Nanobody substitutions against a NIPSNAP domain-containing protein

Target sequence: MITIHLRYTIDPEQLDVFEDYARRWMGLVERFGGEHHGYFLPEESDNDEAFALFTFPSLAEYERYRRAAESDDDCAAAYRLARDTGCIRRYERRFQRPLFPRSSASRRSLAGAEADRGQLD

Starting nanobody: EVQLVESGGGLVQAGGSLRLSCAASGSTRTADEQRWYRQAPGKQRELVASITSDGSTDYVDSVKGRFTISRDNAENTLYLQMNSLKPEDTAVYYCWDEYSGYYESFYWGQGTQVTVSS

Predicted structure:
């Protein structure tokens, strides 16, 4: 399991444009086999910072998603939306190992733990 | 944090020249790709020129032969030399830096106005 942690600096006058961008990507990530954990928008503190988290089974699966997204029309449209409006001033991506809270319904299998360790270059 | 600051914009007559600069601060290495974009009022932001870390350049057809993208890695500064300027080149010009690999990020500058009078 690999979690992608996105940090954005946004134009606070274009929060509605950024929300459209975010809604598109929540659907697109899941279409390509990721699990999206949501976008977290400005509320009470800085008015220009947002975060997003999504998870893939491995870095290899994430890289397959990245290649598929390069030729997808909906992904291209989302990229153009952000580029043309300038709603995103800065964008940073980090790769992290997830540590999820335990629940009775979603305890991860031992097979999934093996997949998390099987990263290939 | 990487910050990009454009400079060198201004008012110039048609046929004139300007040199735009984009100074990067807060980076520990050269960006993997750098671009100049421009946006005229009411229009989409369009790519003007790009340069990769290996020095490969590309240009939109409307500026080929008139504009030159370059960089100074020692000064961490991107340039756009604009010659034979036309009124159609009037726009806000933005620099854009991308860092690829283990961490991926991109950064926009705030923009510099270029106005070409006829």
């Amino acid at each position: 399991m690999i979690t992608i942690h996105l940090r954005y600096t946004i134009d606070p006058e274009q929060l509605d444009v950024f929300e459209d961008y975010a809604r598109r990507w929540m659907g697109l990530v899941e279409r390509f086999g990721g699990e999206h954990h949501g976008y977290f928008l400005p509320e009470e503190s800085d008015n220009d910072e947002a975060f997003a988290l999504f998870t893939f089974p491995s870095l290899a699966e994430y890289e397959r998603y990245r290649r598929a997204a390069e030729s997808d029309d909906d992904c291209a449209a989302a990229y153009r939306l952000a580029r043309d409006t300038g709603c995103i001033r800065r964008y940073e991506r980090r790769f992290q190992r997830p540590l999820f809270p335990r629940s009775s319904a979603s305890r991860r299998s031992l097979a999934g733990a093996e997949a998390d360790r099987g990263q290939l270059d | 944090e990487v910050q990009l600051v454009e400079s060198g914009g201004g008012l110039v007559q048609a046929g004139g020249s300007l040199r735009l600069s984009c100074a990067a601060s807060g980076s520990t290495r050269t960006a993997d790709e750098q671009r100049w974009y421009r946006q005229a009022p009411g229009k989409q932001r369009e790519l003007v020129a790009s340069i990769t870390s290996d020095g490969s350049t590309d240009y939109v057809d409307s500026v080929k032969g008139r504009f030159t993208i370059s960089r100074d890695n020692a000064e961490n500064t991107l340039y756009l030399q604009m010659n034979s300027l036309k009124p159609e080149d009037t726009a806000v010009y933005y620099c854009w830096d991308e860092y690829s690999g283990y961490y991926e990020s991109f950064y926009w500058g705030q923009g510099t106005q270029v106005t070409v009078s006829s």

The site centers on the target's strand from Arg89 to Phe95, with loop residue Ile88 and a helix carrying Arg83 and Asp84. The nanobody's CDR3 loop runs along this strand, making backbone hydrogen bonds to it, while framework residues meet the helix. Numbering is sequential along each chain and follows no antibody scheme.

Every structure and effect here is computed, and none has been confirmed by experiment. Each variant is built on and compared with the reference, the best design so far, which is initially the starting nanobody. All substitutions are in its CDR3.

1. Which way does predicted binding move with Glu104→Arg/Phe106→Ser? Downward. In the reference, Glu104 forms salt bridges with target Arg66 and Arg93, and Phe106 rests against target Ile88 and Tyr91. The variant has no reliable pose. Charge repulsion and lost hydrophobic contact are plausible causes, but the substitutions cannot be judged separately.

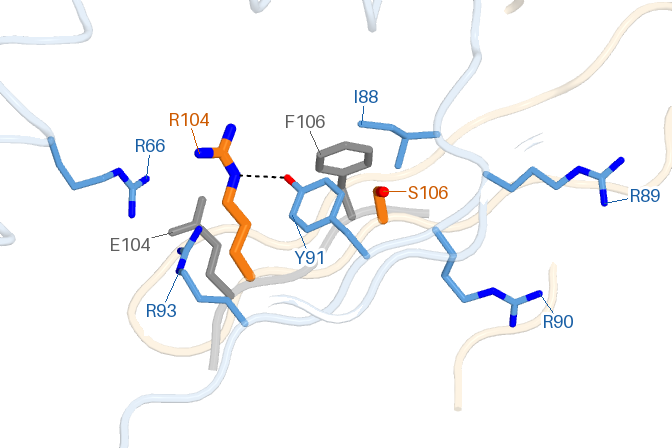
Glu104→Arg/Phe106→Ser with target Arg66, Ile88, Tyr91 and Arg93, showing old side chains in gray, new ones in orange and target residues in blue. These views use one predicted model apiece and draw its polar contacts as dashes; only those that persist from model to model count as bonds in the text.

2. Is Tyr102→Phe bad news for binding? Yes, predicted binding suffers. Tyr102 only grazes target Phe95, yet removing its hydroxyl leaves the complex uncertain. So light a contact does not explain the loss.

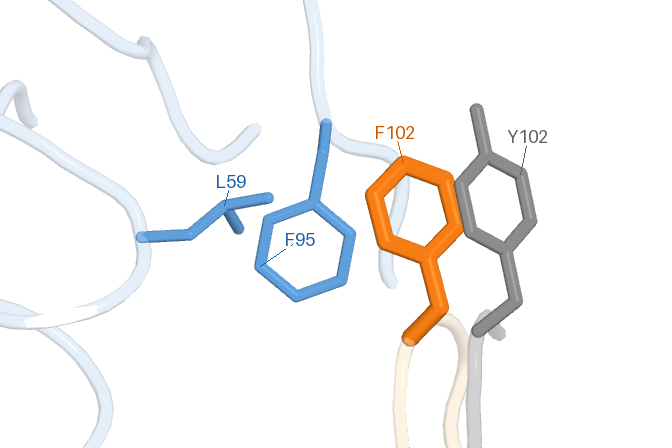
Tyr102→Phe with target Leu59 and Phe95.

3. Does Tyr103→Glu/Tyr107→Pro make the nanobody a weaker binder? Yes, it is predicted to be weaker. Tyr103 lies against target Arg94, while Tyr107 lies against target Arg90 and hydrogen-bonds to target Glu92. Both rings go, and proline also constrains the backbone. Either substitution could be why no dependable pose emerges.

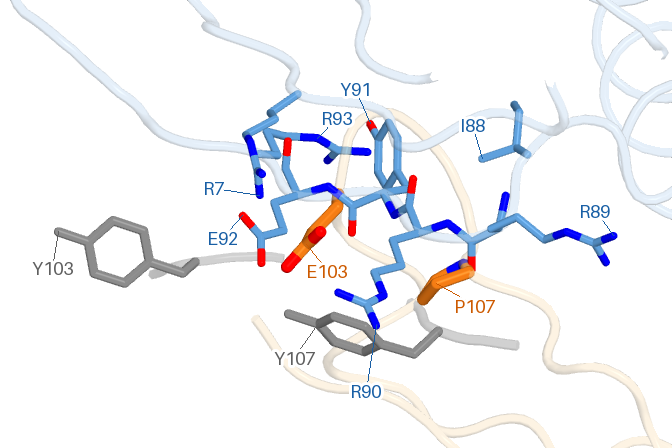
Tyr103→Glu/Tyr107→Pro laid onto the reference pose, with target Arg90, Glu92 and Arg93.

4. In which direction does Phe106→Val take binding? Down, by prediction, with no clear placement on the target. Phe106 contacts target Ile88 and Tyr91 and shares a backbone hydrogen bond with the latter. Valine is still hydrophobic, but its short, branched shape may suit this spot poorly.

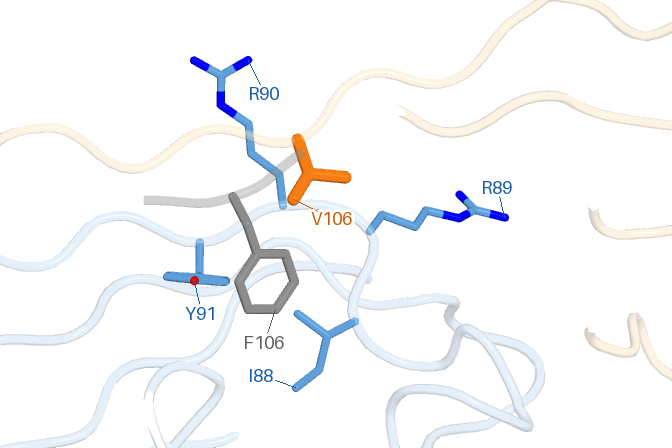
Phe106→Val with target Ile88, Arg90 and Tyr91.

5. Does Glu104→Asp spell trouble? Yes, modelled binding falls and the pose becomes doubtful. Besides its salt bridges, Glu104 lies along target Arg93 and hydrogen-bonds to it backbone to backbone. Aspartate keeps the charge but is one carbon shorter, which suggests that reach matters here.

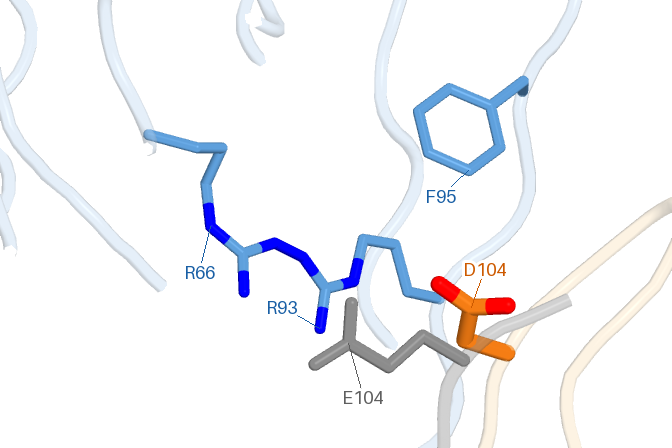
Glu104→Asp with target Arg66, Arg93 and Phe95.

6. Would Tyr103→Pro give a weaker binder? Yes, according to the prediction, which settles on no trustworthy pose. The ring that meets target Arg94 is gone. Proline may also distort the backbone just before nanobody residue 104 pairs with the target strand.

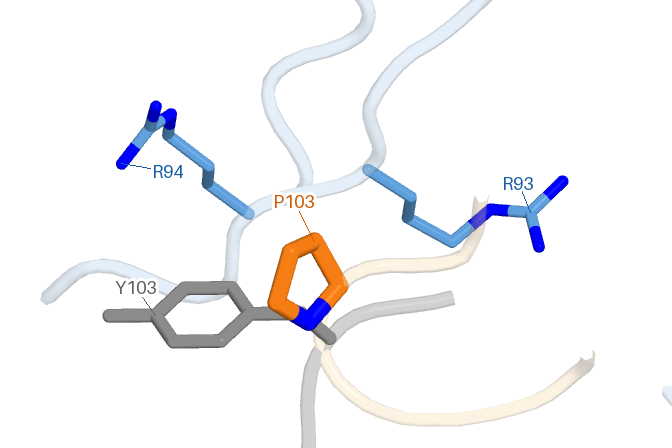
Tyr103→Pro with target Arg93 and Arg94.

7. Where does predicted binding go with Ser105→His/Phe106→Leu? Downward. Ser105 sits against target Glu92, where histidine may be too bulky, and leucine offers no flat aromatic face to target Ile88 and Tyr91. The variant's pose is unresolved, and the loss cannot be assigned to either substitution.

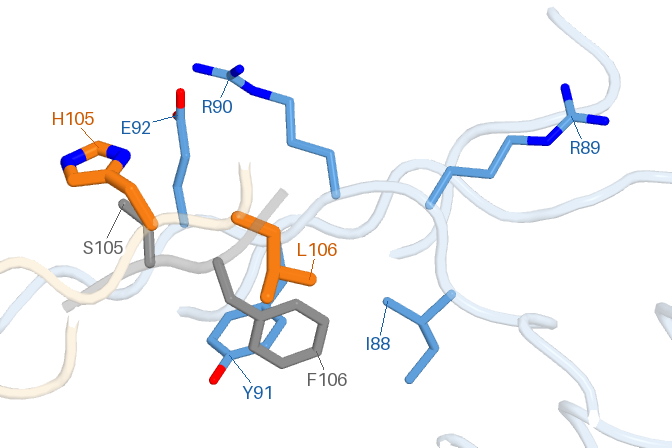
Ser105→His/Phe106→Leu with target Ile88, Tyr91 and Glu92.

8. Is Tyr107→Phe unwelcome news? Yes, computed binding drops, and no convincing pose remains. Phenylalanine keeps a ring that could cover target Arg90 but lacks the hydroxyl that bonds to target Glu92. That hydrogen bond therefore appears to matter.

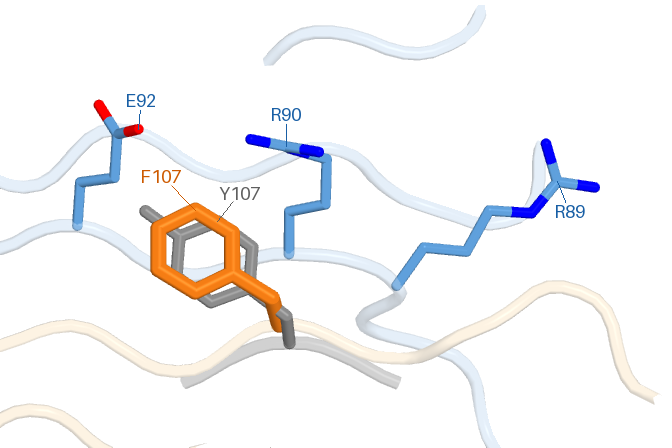
Tyr107→Phe with target Arg89, Arg90 and Glu92.

9. Might Ser105→Asp/Tyr107→Phe weaken the binder? Yes, it is expected to, and its placement is uncertain. Both original residues contact target Glu92, and the variant puts a like charge beside that glutamate while removing a hydrogen-bond donor. Since Tyr107→Phe is unfavorable alone, this pair says little about aspartate.

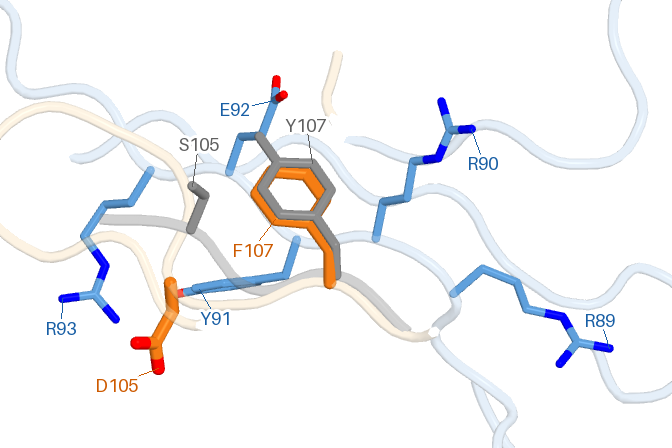
Ser105→Asp/Tyr107→Phe laid onto the reference pose, with target Arg90 and Glu92.

10. Which way does binding move with Phe106→Ala? Nowhere much; the prediction stays about flat. Alanine keeps the contact and backbone hydrogen bond with target Tyr91 but loses target Ile88, and the pose shifts. Nanobody Glu33 and Arg35 gain hydrogen bonds to target Tyr79, and Arg35 meets target Arg83. Meanwhile the nanobody loses the contact from Gln44 to target Asp84 and the hydrogen bonds from Tyr107 to target Glu92 and from Trp108 to target Arg89. The gains seem to offset the losses, which may be why alanine fares better than valine. The starting nanobody remains the reference.

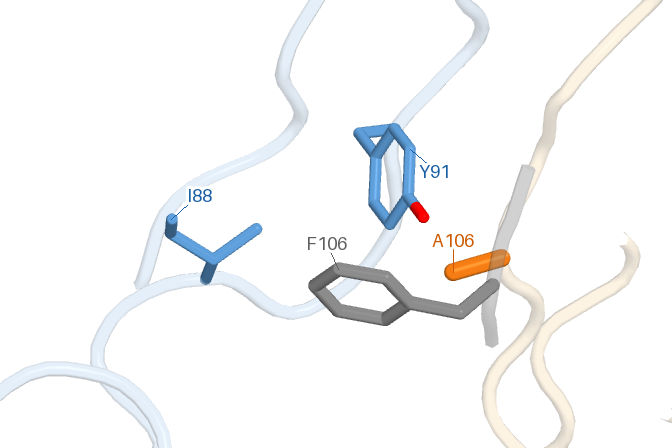
Phe106→Ala with target Ile88 and Tyr91.

11. Is Ser105→Asp/Phe106→Tyr bad for binding? Yes, predicted binding declines, without a credible pose. Aspartate may repel target Glu92, which serine touches, and tyrosine adds a polar hydroxyl to the ring beside target Ile88 and Tyr91. Their separate effects cannot be read from this variant.

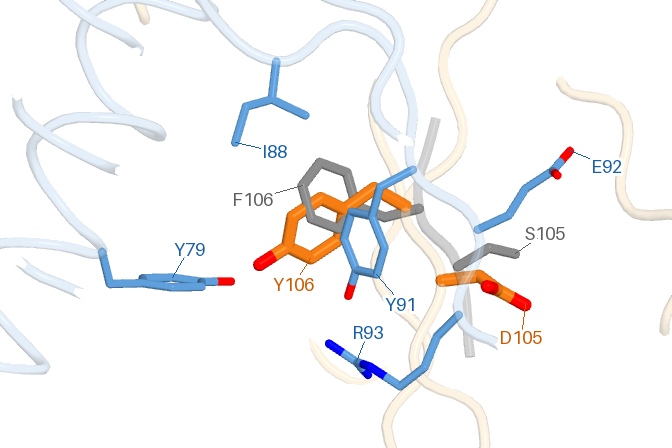
Ser105→Asp/Phe106→Tyr with target Ile88, Tyr91 and Glu92.

12. Does Tyr103→Ile make for a weaker binder? Not weaker; it is predicted to be stronger. Tyrosine contacts target Arg94, whereas isoleucine contacts target Glu92 as well. Its branched hydrocarbon may fit against the nonpolar stems of these charged side chains, so a ring seems dispensable here. This variant becomes the reference.

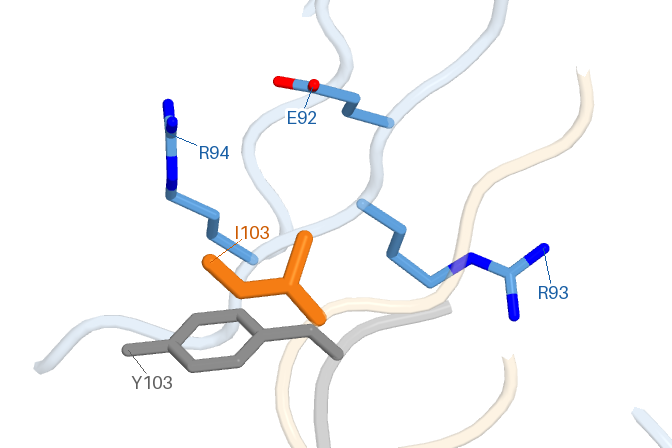
Tyr103→Ile with target Glu92, Arg93 and Arg94.

13. In which direction does Ser105→Gly send modelled binding? Sharply downward, with no reliable pose. Glycine removes the small side chain that touches target Glu92. Its flexibility may also loosen the backbone between nanobody residues 104 and 106, which both pair with the target strand.

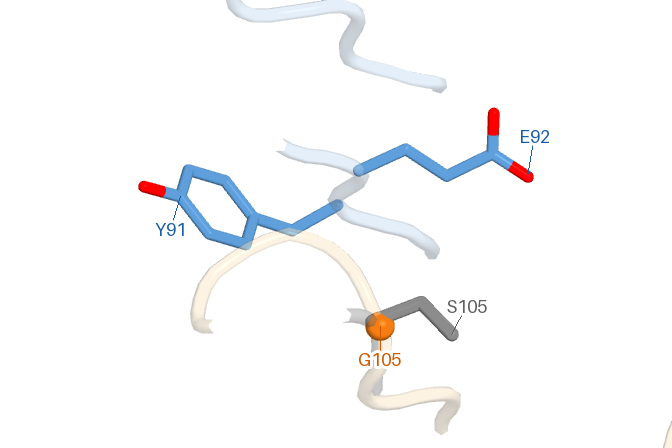
Ser105→Gly laid onto the reference pose, with target Tyr91 and Glu92.

14. Is Phe106→Trp bad news? No, good news: predicted binding rises greatly. Tryptophan keeps the contacts with target Ile88 and Tyr91 and the backbone hydrogen bond to Tyr91, and it also reaches target Arg90. The larger ring system probably covers more of this surface without disturbing the strand pairing. The reference now carries Ile103 and Trp106.

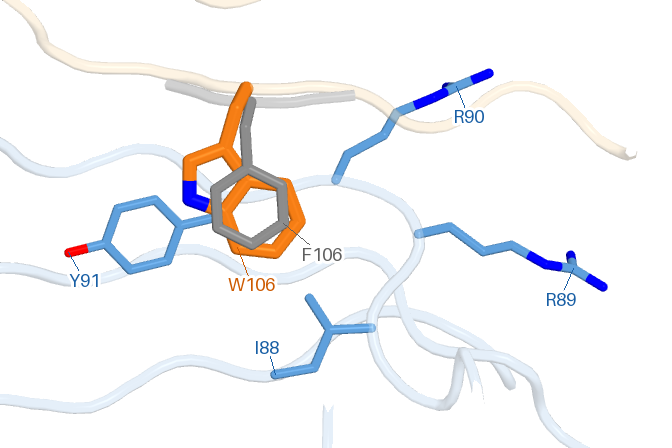
Phe106→Trp with target Ile88, Arg90 and Tyr91.

15. Would Tyr107→Asp leave the binder weaker? Yes, far weaker in the prediction, and its pose is in doubt. Aspartate might seem a match for target Arg90, but it gives up the ring lying against that arginine. It also replaces the donor to target Glu92 with a potentially repulsive charge.

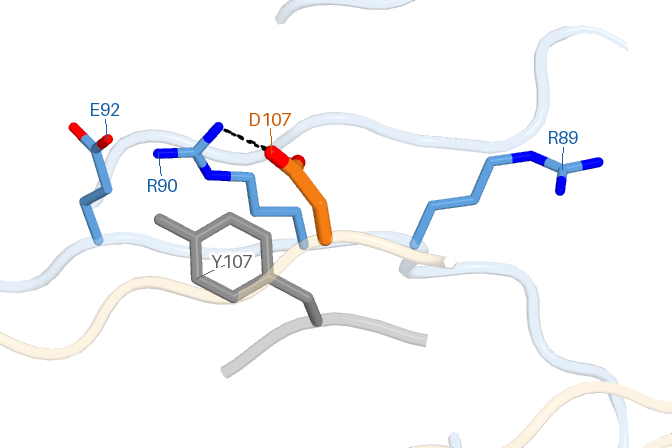
Tyr107→Asp with target Arg89, Arg90 and Glu92.

16. Which way does Ser105→Asp alone move computed binding? Steeply down, with no dependable pose. Serine is neutral against target Glu92, whereas aspartate would bring like charges together. Repulsion is the likely cause, and it may have contributed in variants 9 and 11.

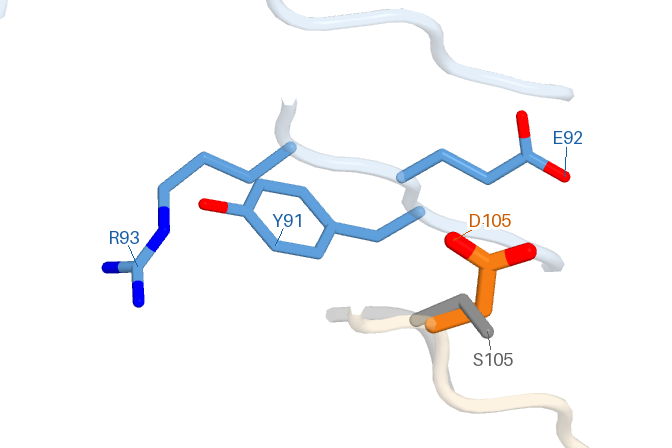
Ser105→Asp laid onto the reference pose, with target Tyr91, Glu92 and Arg93.

17. Does Glu104→Ser bode ill for binding? Yes, predicted binding suffers badly and the complex becomes uncertain. In this reference, Glu104 lies along target Arg93, forming a salt bridge and a backbone hydrogen bond with it. Serine lacks both charge and length. Since aspartate also fares poorly, lost side-chain contact may be the common cause.

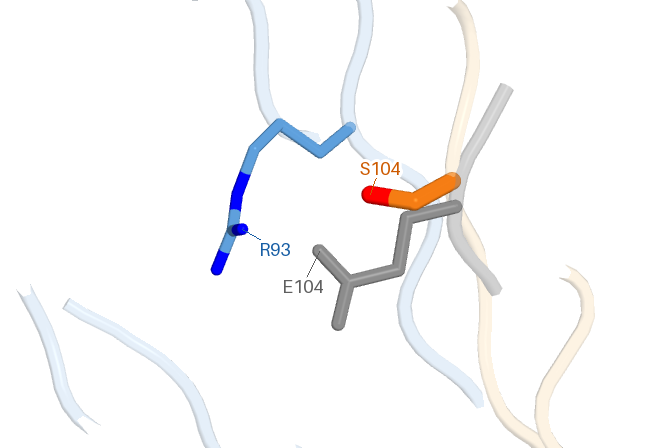
Glu104→Ser with target Arg93.

18. Does Ile103→Tyr/Glu104→Tyr make this a weaker binder? No, it is predicted to be far stronger. Tyr104 gives up the salt bridge but keeps the contact and backbone hydrogen bond with target Arg93, and adds target Tyr91. Where Ile103 now touches only target Arg94, the restored Tyr103 also meets and hydrogen-bonds to target Glu92. Nearby, the backbone of nanobody Gly101 bonds to target Arg93, and nanobody Tyr102 settles against target Leu59 and Phe95. Broader contact along the strand seems to outweigh the lost charge pair, though neither substitution can take the credit alone. This variant becomes the reference.

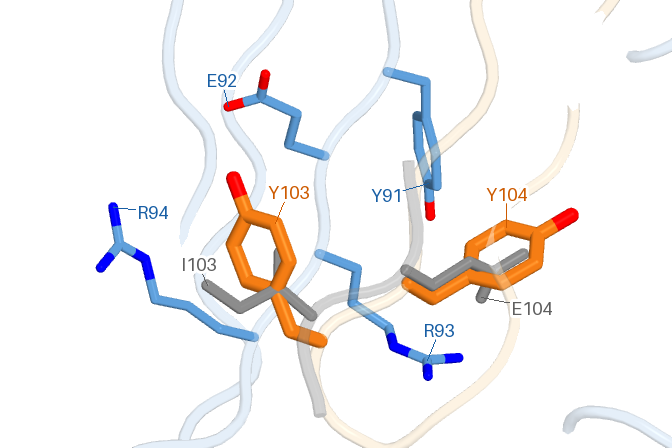
Ile103→Tyr/Glu104→Tyr with target Tyr91, Glu92, Arg93 and Arg94.

19. Where does binding go with Tyr102→Arg/Trp106→Ser? Far downward, by prediction, with no clear pose. Arginine puts a charge where Tyr102 meets the target's hydrophobic Leu59 and Phe95, and serine removes the rings covering target Ile88, Arg90 and Tyr91. Either could account for the loss, and the reference stands.

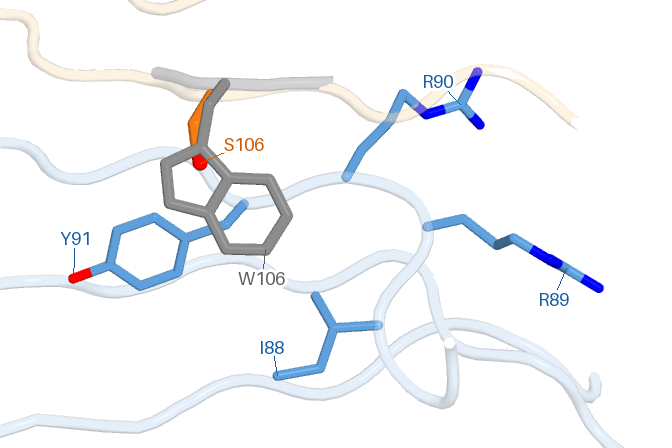
Trp106→Ser with target Ile88, Arg90 and Tyr91.

Variant 18 is the best design overall, with a confidently modelled interface and far stronger predicted binding than the start. Because position 103 returns to tyrosine, it differs from the start only by Glu104→Tyr/Phe106→Trp.

Its sequence: EVQLVESGGGLVQAGGSLRLSCAASGSTRTADEQRWYRQAPGKQRELVASITSDGSTDYVDSVKGRFTISRDNAENTLYLQMNSLKPEDTAVYYCWDEYSGYYYSWYWGQGTQVTVSS

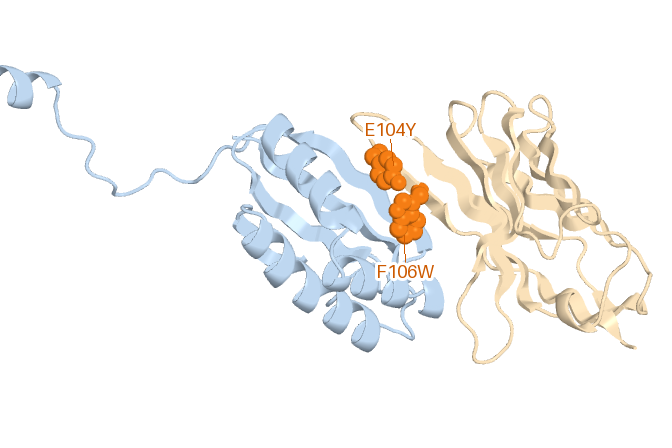
The whole final complex, with the target in pale blue, the nanobody in pale orange and side chains that differ from the start as orange spheres.

For this target, the predictions favor an aromatic-rich CDR3 whose backbone pairs with the target strand, from nanobody positions 104, 106 and 108 to target Arg93, Tyr91 and Arg89. Framework contacts, untested by substitution, support it: nanobody Glu1 meets target Arg90, and nanobody Gln39, Gln44 and Arg45 meet the helix at target Arg83 and Asp84.

The clearest preference is for tryptophan at nanobody position 106, spanning target Ile88, Arg90 and Tyr91. Position 104 appears to need enough side chain to lie along target Arg93, and does best as tyrosine when paired with Tyr103. Position 103 accepts isoleucine or tyrosine against target Glu92 and Arg94. Position 105 favors small, neutral serine. Tyrosine is preferred at 107, with its ring on target Arg90 and its hydroxyl bonded to target Glu92, and at 102, beside target Leu59 and Phe95.

The predictions argue against proline at 103, short side chains at 104, glycine or aspartate at 105, valine at 106, aspartate at 107, and removing the hydroxyl at 102 or 107. Although the site is rich in arginine, no variant that adds an acidic residue improves predicted binding.